A nanobody against a four-helix bundle protein

An aspartate sits on the face of a helix, with leucines and a methionine close by. This mixture of charge and hydrocarbon is our binding site, on a four-helix bundle protein from Coriobacteriales. All structures and binding outcomes here come from computation, and none has been measured.

Here is the target: MSQVFQRNRKEADTDFLSLAADIRLEVLSLVSNENVVPKRKRLILGVPMAETARSLVYNVNRANRFYPSNSFNVLERKRYLGLAMADCDQLEQDFQCLIAMKCTTASELERISGMIRDEADKVSKKRKYTRIIGRESAEDRLAAARAETERLEAVVLEQPGGYNA

And here is the starting nanobody: QVQLVESGGGLVQPGGSLRLSCAASGFTFSSYSMNWYRQVPGQGLEWVTSITISGHPIYADSVKGRFTVSRDNPKSTVSLQMNSLKPEDTGVYYCMARSYSPGGRKHWGQGTQVTVSS

We number each chain sequentially, without an antibody numbering scheme. That aspartate is the target's Asp22, and it takes hydrogen bonds from Thr52 and Ser54 in the binder's CDR2. In the same loop, His56 and Ile58 meet the target around Leu19, Met115 and Asp118. From CDR3, Arg98 and Tyr100 reach the target's Glu26, while framework Trp47 rests against its Glu110 and Arg111.

Each candidate carries replacements in the binder and is compared with the parent, meaning the best design so far.

1. We begin with Ser54→Val in CDR2 and Tyr100→Trp in CDR3. The pair is predicted to impair binding severely, and no reliable pose emerges. Valine lacks the hydroxyl that Ser54 offers the target's Asp22. Tryptophan puts a larger ring where Tyr100 lies along the target's Leu25 and hydrogen-bonds to Glu26. Either change could be responsible.

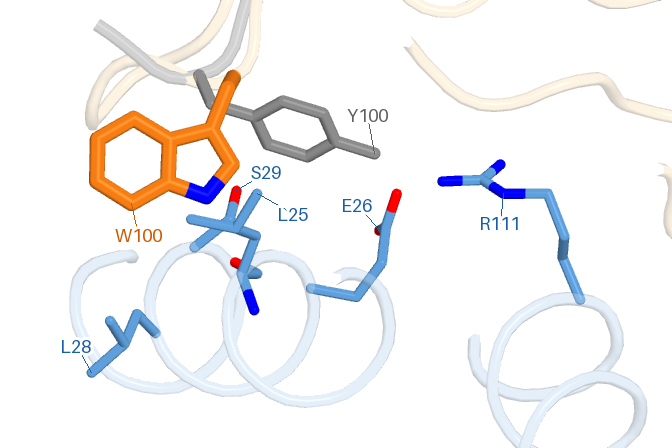
Tyr100→Trp near the target's Leu25, Glu26 and Ser29, with the old side chain gray, the new one orange and target residues blue. Each close-up shows one of several predicted models, with close polar atoms joined by dashes; the description keeps to bonds found in a majority of the models.

2. Next come His56→Asn in CDR2 and Arg98→Tyr in CDR3. This candidate is a better predicted binder and becomes the parent. The pose shifts, and Thr52 leaves the target's Met115. Position 56 stays against the target's Leu19 but trades its hydrogen bond to Asp118 for bonds to Ser18 and Asp22. Tyr98 gives up the salt bridge to Glu26, keeps the hydrogen bond to Ser29 and lies against Arg111. Removing a positive charge beside that arginine plausibly helps, though this comparison cannot separate the replacements.

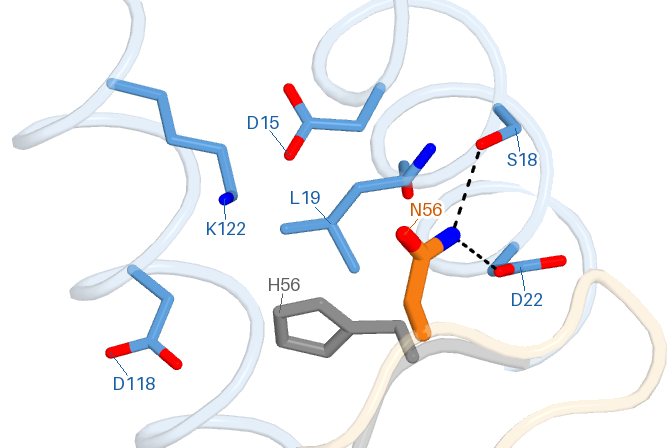
His56→Asn among the target's Ser18, Leu19, Asp22 and Asp118.

3. Now take Gly103→Met, in CDR3. The calculation disfavors it. Glycine only grazes the target's Ser29, Ser32 and Asn33, and methionine finds no lasting contact. Perhaps the loop needs glycine's flexibility, but the contacts do not settle the matter.

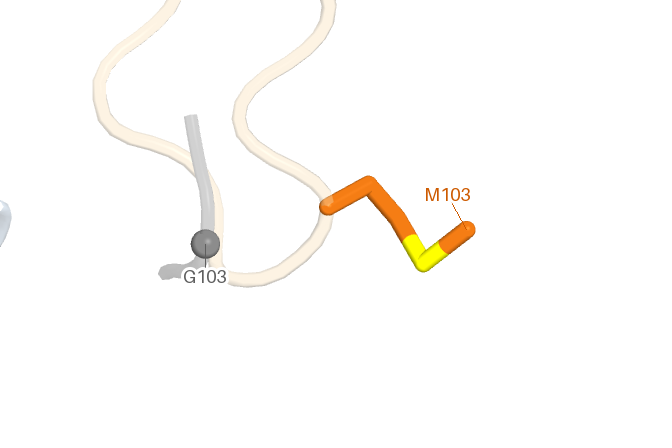
Gly103→Met, with the old binder laid onto the new pose and no target residue near enough to draw.

4. We combine Ile58→Leu in CDR2 with Gly103→Tyr. Together they are expected to reduce affinity sharply. Ile58 spans the target's Leu19, Gly114, Met115 and Asp118, whereas leucine, branching farther from the backbone, retains only Met115. Tyr103 makes no consistent contact. The lost packing is a plausible cause, but the glycine replacement may contribute.

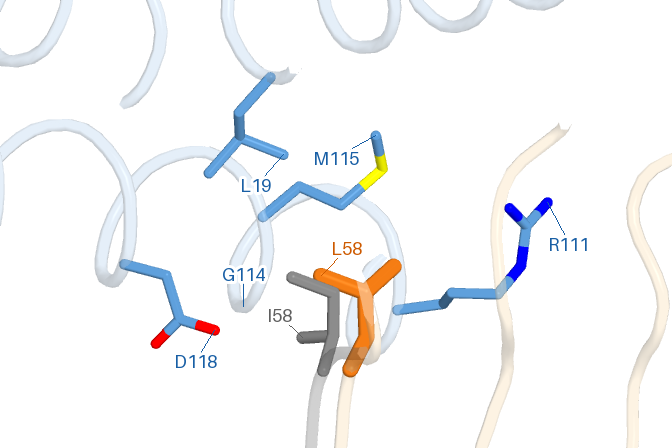
Ile58→Leu beside the target's Leu19, Gly114, Met115 and Asp118.

5. Consider Ser54→Gly together with Tyr98→Val. The result is a much poorer predicted binder. Gly54 still hydrogen-bonds to the target's Asp22, now through its backbone. Val98, short and without a hydroxyl, loses the bond to Ser29 and hardly reaches Arg111. More contact disappears at position 98, although we cannot assign the cost to it alone.

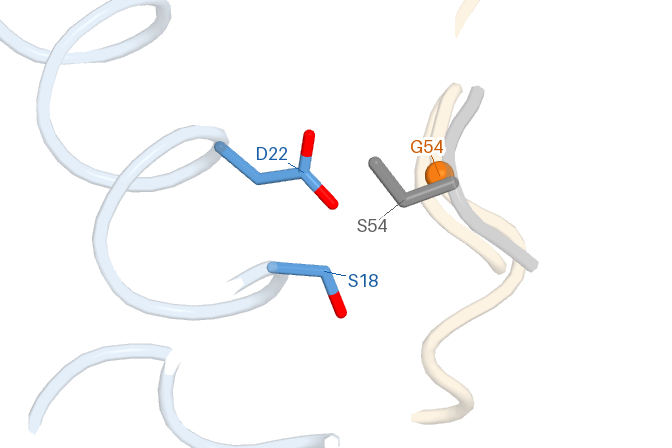
Ser54→Gly next to the target's Ser18 and Asp22.

6. We turn to CDR1 with Ser33→Asp, which is computed to be unfavorable. Serine only brushes the target's Glu26 and Arg111. Aspartate forms a salt bridge with Arg111 but also brings its negative charge close to Glu26. Elsewhere, Ser50 gains a hydrogen bond to Arg111, and the target's Arg117 pairs with the binder's Asp61 while coming near its Lys64. The repulsions may outweigh the new attractions.

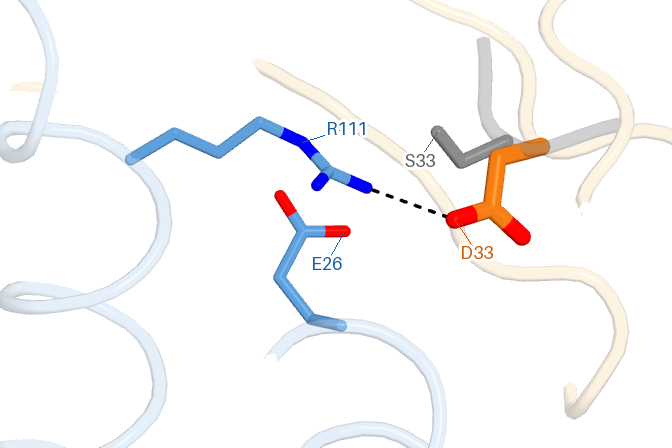
Ser33→Asp with the target's Glu26 and Arg111.

7. Back in CDR2, we try Asn56→Trp. It is strongly disfavored by the calculation. The indole touches the target's Asp15, Leu19, Asp118 and Lys122 and hydrogen-bonds to Asp118, while asparagine's bonds to Ser18 and Asp22 vanish. The binder's Lys64 also approaches the target's Arg117. Broader contact brings no benefit here, perhaps because the ring is too bulky for the loop to sit well.

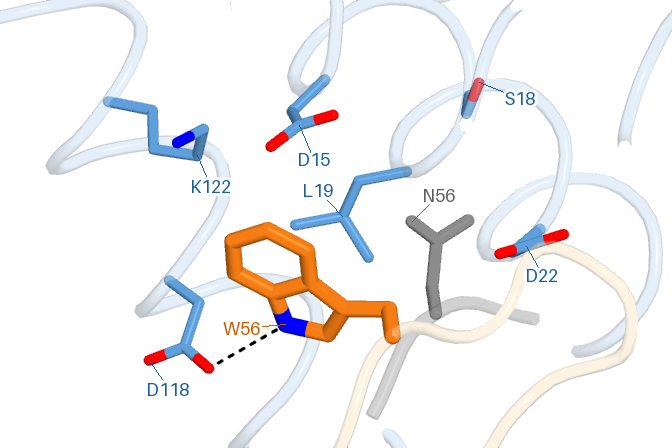
Asn56→Trp near the target's Asp15, Leu19, Asp118 and Lys122.

8. What about Ile58→Asn? This replacement is predicted to impair binding. Asparagine stays against the target's Gly114 and Met115 and hydrogen-bonds to the backbone of Arg111, and Thr52 regains Met115. But position 58 no longer reaches Leu19 or Asp118. An amide is probably a poor exchange for hydrocarbon on this largely nonpolar patch.

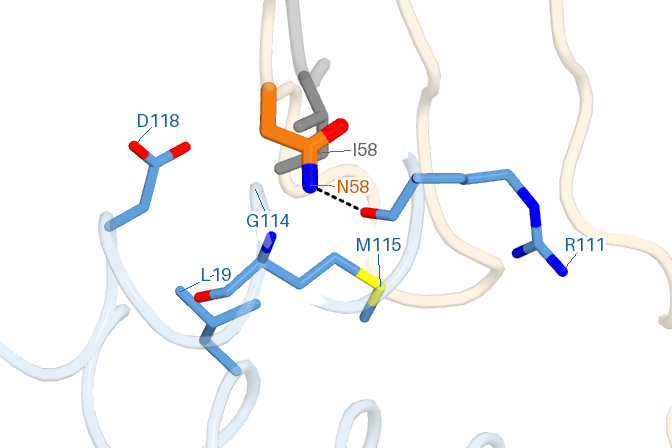
Ile58→Asn among the target's Leu19, Arg111, Gly114 and Met115.

9. Here we pair Asn35→Tyr in CDR1 with Ser50→Ala in CDR2. The combination is computed to be highly unfavorable. Tyr35 presses against the target's Arg111, which asparagine only skims. Ala50 keeps serine's contact with that arginine, and Tyr100 gains contact with Ser29. These contacts do not explain the drop, and neither replacement is tested alone.

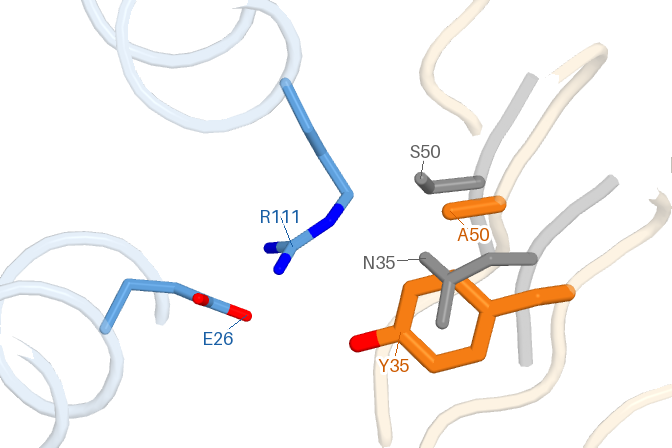
Asn35→Tyr and Ser50→Ala near the target's Glu26 and Arg111.

10. Tyr98→Arg restores the starting residue while keeping Asn56. Affinity is expected to fall steeply. Arginine recovers the salt bridge to the target's Glu26 and keeps the hydrogen bond to Ser29, but again places a positive charge beside Arg111. This isolates position 98 and suggests that tyrosine drives the gain in candidate 2. A neutral ring against Arg111 seems worth more than the salt bridge.

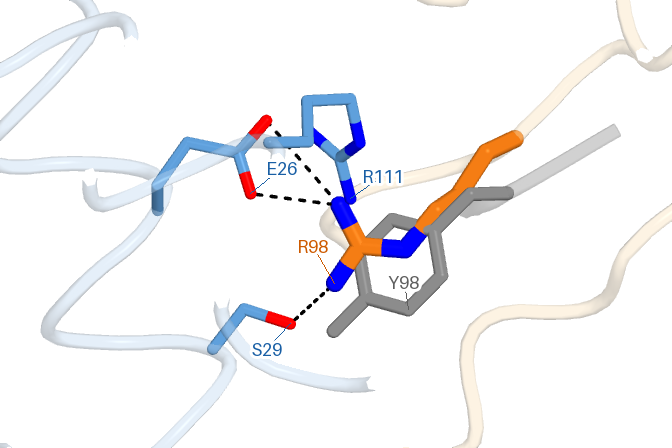
Tyr98→Arg with the target's Glu26, Ser29 and Arg111.

11. With Ile58→Gln, we get a far poorer predicted binder. Glutamine touches the target's Met115 and hydrogen-bonds to its backbone and to Asp118, yet loses Leu19 and Gly114. As with asparagine, new hydrogen bonds apparently cannot replace the fit of isoleucine.

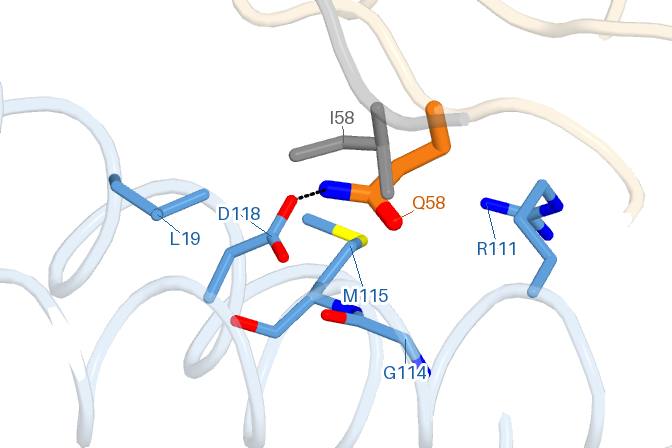
Ile58→Gln beside the target's Leu19, Gly114, Met115 and Asp118.

12. Now we change CDR3 with Tyr98→Gln and Tyr100→Ser. The calculation disfavors the pair. Gln98 loses the hydrogen bond to the target's Ser29 and has only glancing contact with Arg111. Ser100 loses the bond to Glu26 and merely skirts Leu25 and Ser29. Both remain polar, which suggests that the rings supply useful reach and surface, though their shares are unknown.

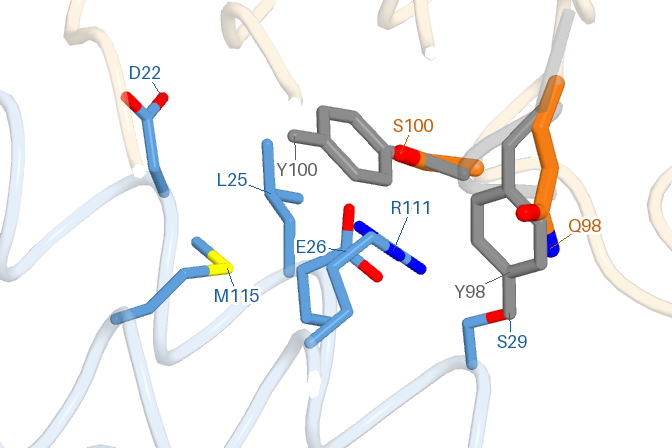
Tyr98→Gln and Tyr100→Ser facing the target's Leu25, Glu26, Ser29 and Arg111.

13. Our next replacement is Asn56→Arg. It is predicted to impair binding badly, leaving no trustworthy pose. Asparagine sits by the target's Ser18, Leu19 and Asp22, and a positive charge might seem to suit that acidic neighbor. Arginine may simply be too long, but without a pose we cannot tell.

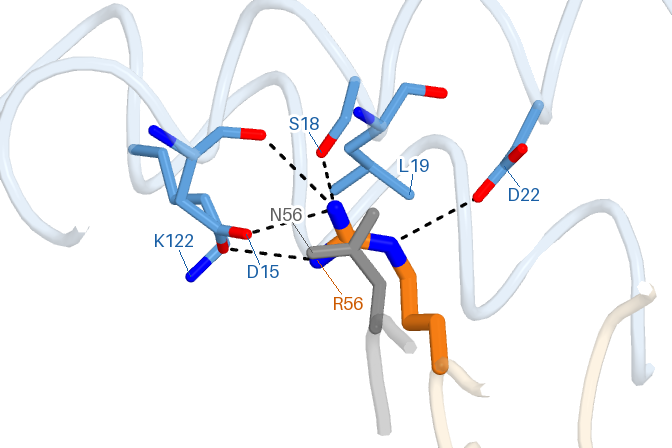
Asn56→Arg near the target's Ser18, Leu19, Asp22 and Lys122.

14. At the same position we try Asn56→Ile. It is expected to enhance affinity, and this candidate becomes the parent. The hydrogen bonds to the target's Ser18 and Asp22 go, and isoleucine nestles against Asp15, Ser18 and Leu19. Elsewhere, Asn35 settles against the target's Arg111 as Ser50 leaves it, Trp47 reaches Gly114, and Thr52 regains Met115. A compact hydrophobic side chain seems to fit this helix and help neighboring residues seat themselves.

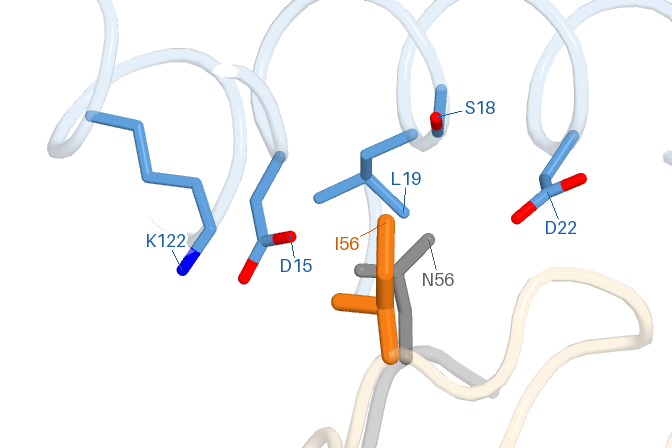
Asn56→Ile beside the target's Asp15, Ser18 and Leu19.

15. Take Thr52→Asn, also in CDR2. This is computed to be very unfavorable, and the binder has no dependable placement. Threonine hydrogen-bonds to the target's Asp22 while resting against both that residue and Met115. Asparagine can also donate a hydrogen bond, but its different shape and missing methyl group may prevent it from doing both jobs.

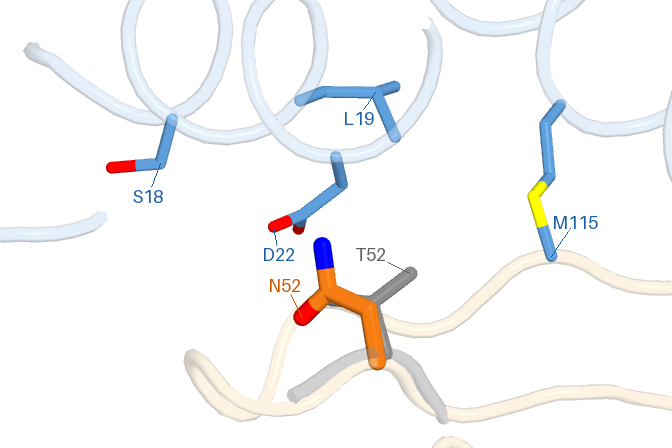
Thr52→Asn laid onto the parent's pose, near the target's Asp22 and Met115.

16. We return to CDR1 for Ser33→Tyr. Predicted binding is greatly impaired. Where serine lightly touches the target's Glu26 and Arg111, tyrosine reaches Asp22, lying against it and forming a hydrogen bond. Thr52 loses its own bond to Asp22, Asn35 leaves Arg111 and Trp47 leaves Gly114, although Asp61 gains a salt bridge to Arg117. The ring appears to win its contact by disturbing established ones.

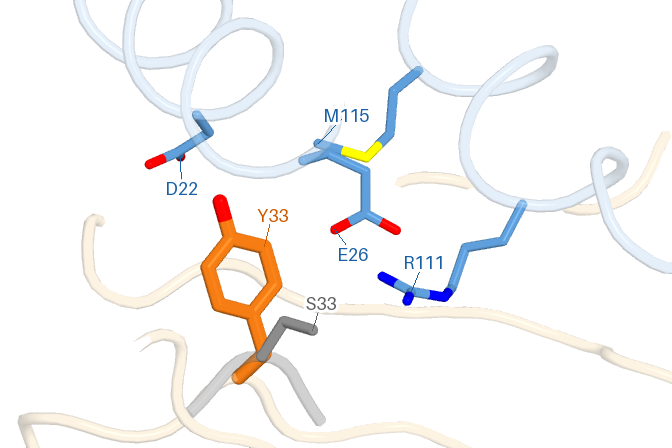
Ser33→Tyr among the target's Asp22, Glu26, Arg111 and Met115.

Our best design is therefore candidate 14, which differs from the start by His56→Ile and Arg98→Tyr. It is a far better predicted binder than the starting nanobody, and its interface is modelled with confidence.

Here is its sequence: QVQLVESGGGLVQPGGSLRLSCAASGFTFSSYSMNWYRQVPGQGLEWVTSITISGIPIYADSVKGRFTVSRDNPKSTVSLQMNSLKPEDTGVYYCMAYSYSPGGRKHWGQGTQVTVSS

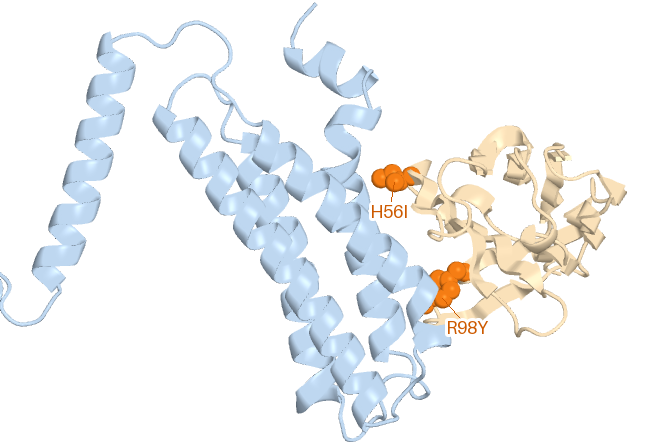
The whole final complex, with the target pale blue, the binder pale orange and the side chains that differ from the start as orange spheres.

So what does this target want? In CDR2, the predictions favor small hydroxyl side chains facing its Asp22, with firmer evidence for Thr52 than for Ser54, which never changes alone. Beside them, they favor isoleucines at 56 and 58, covering the surface around the target's Leu19 and Met115.

In CDR3, they favor a neutral aromatic residue with a hydroxyl at 98, resting against the target's Glu26 and Arg111 and bonding to Ser29. Tyr100 plays a similar part at Leu25 and Glu26, though it too changes only in combination. The binder's Asn35 and Trp47 flank the target's Arg111, the backbone of Gly104 bonds to Ser29, and Lys106 pairs with Glu108.

The calculations argue against long or bulky residues at 56, amides at 52 or 58, and replacing the small Ser33 or Gly103. Above all, they discourage charges at 33 and 98, where a salt bridge to either Glu26 or Arg111 comes with a like charge beside the other.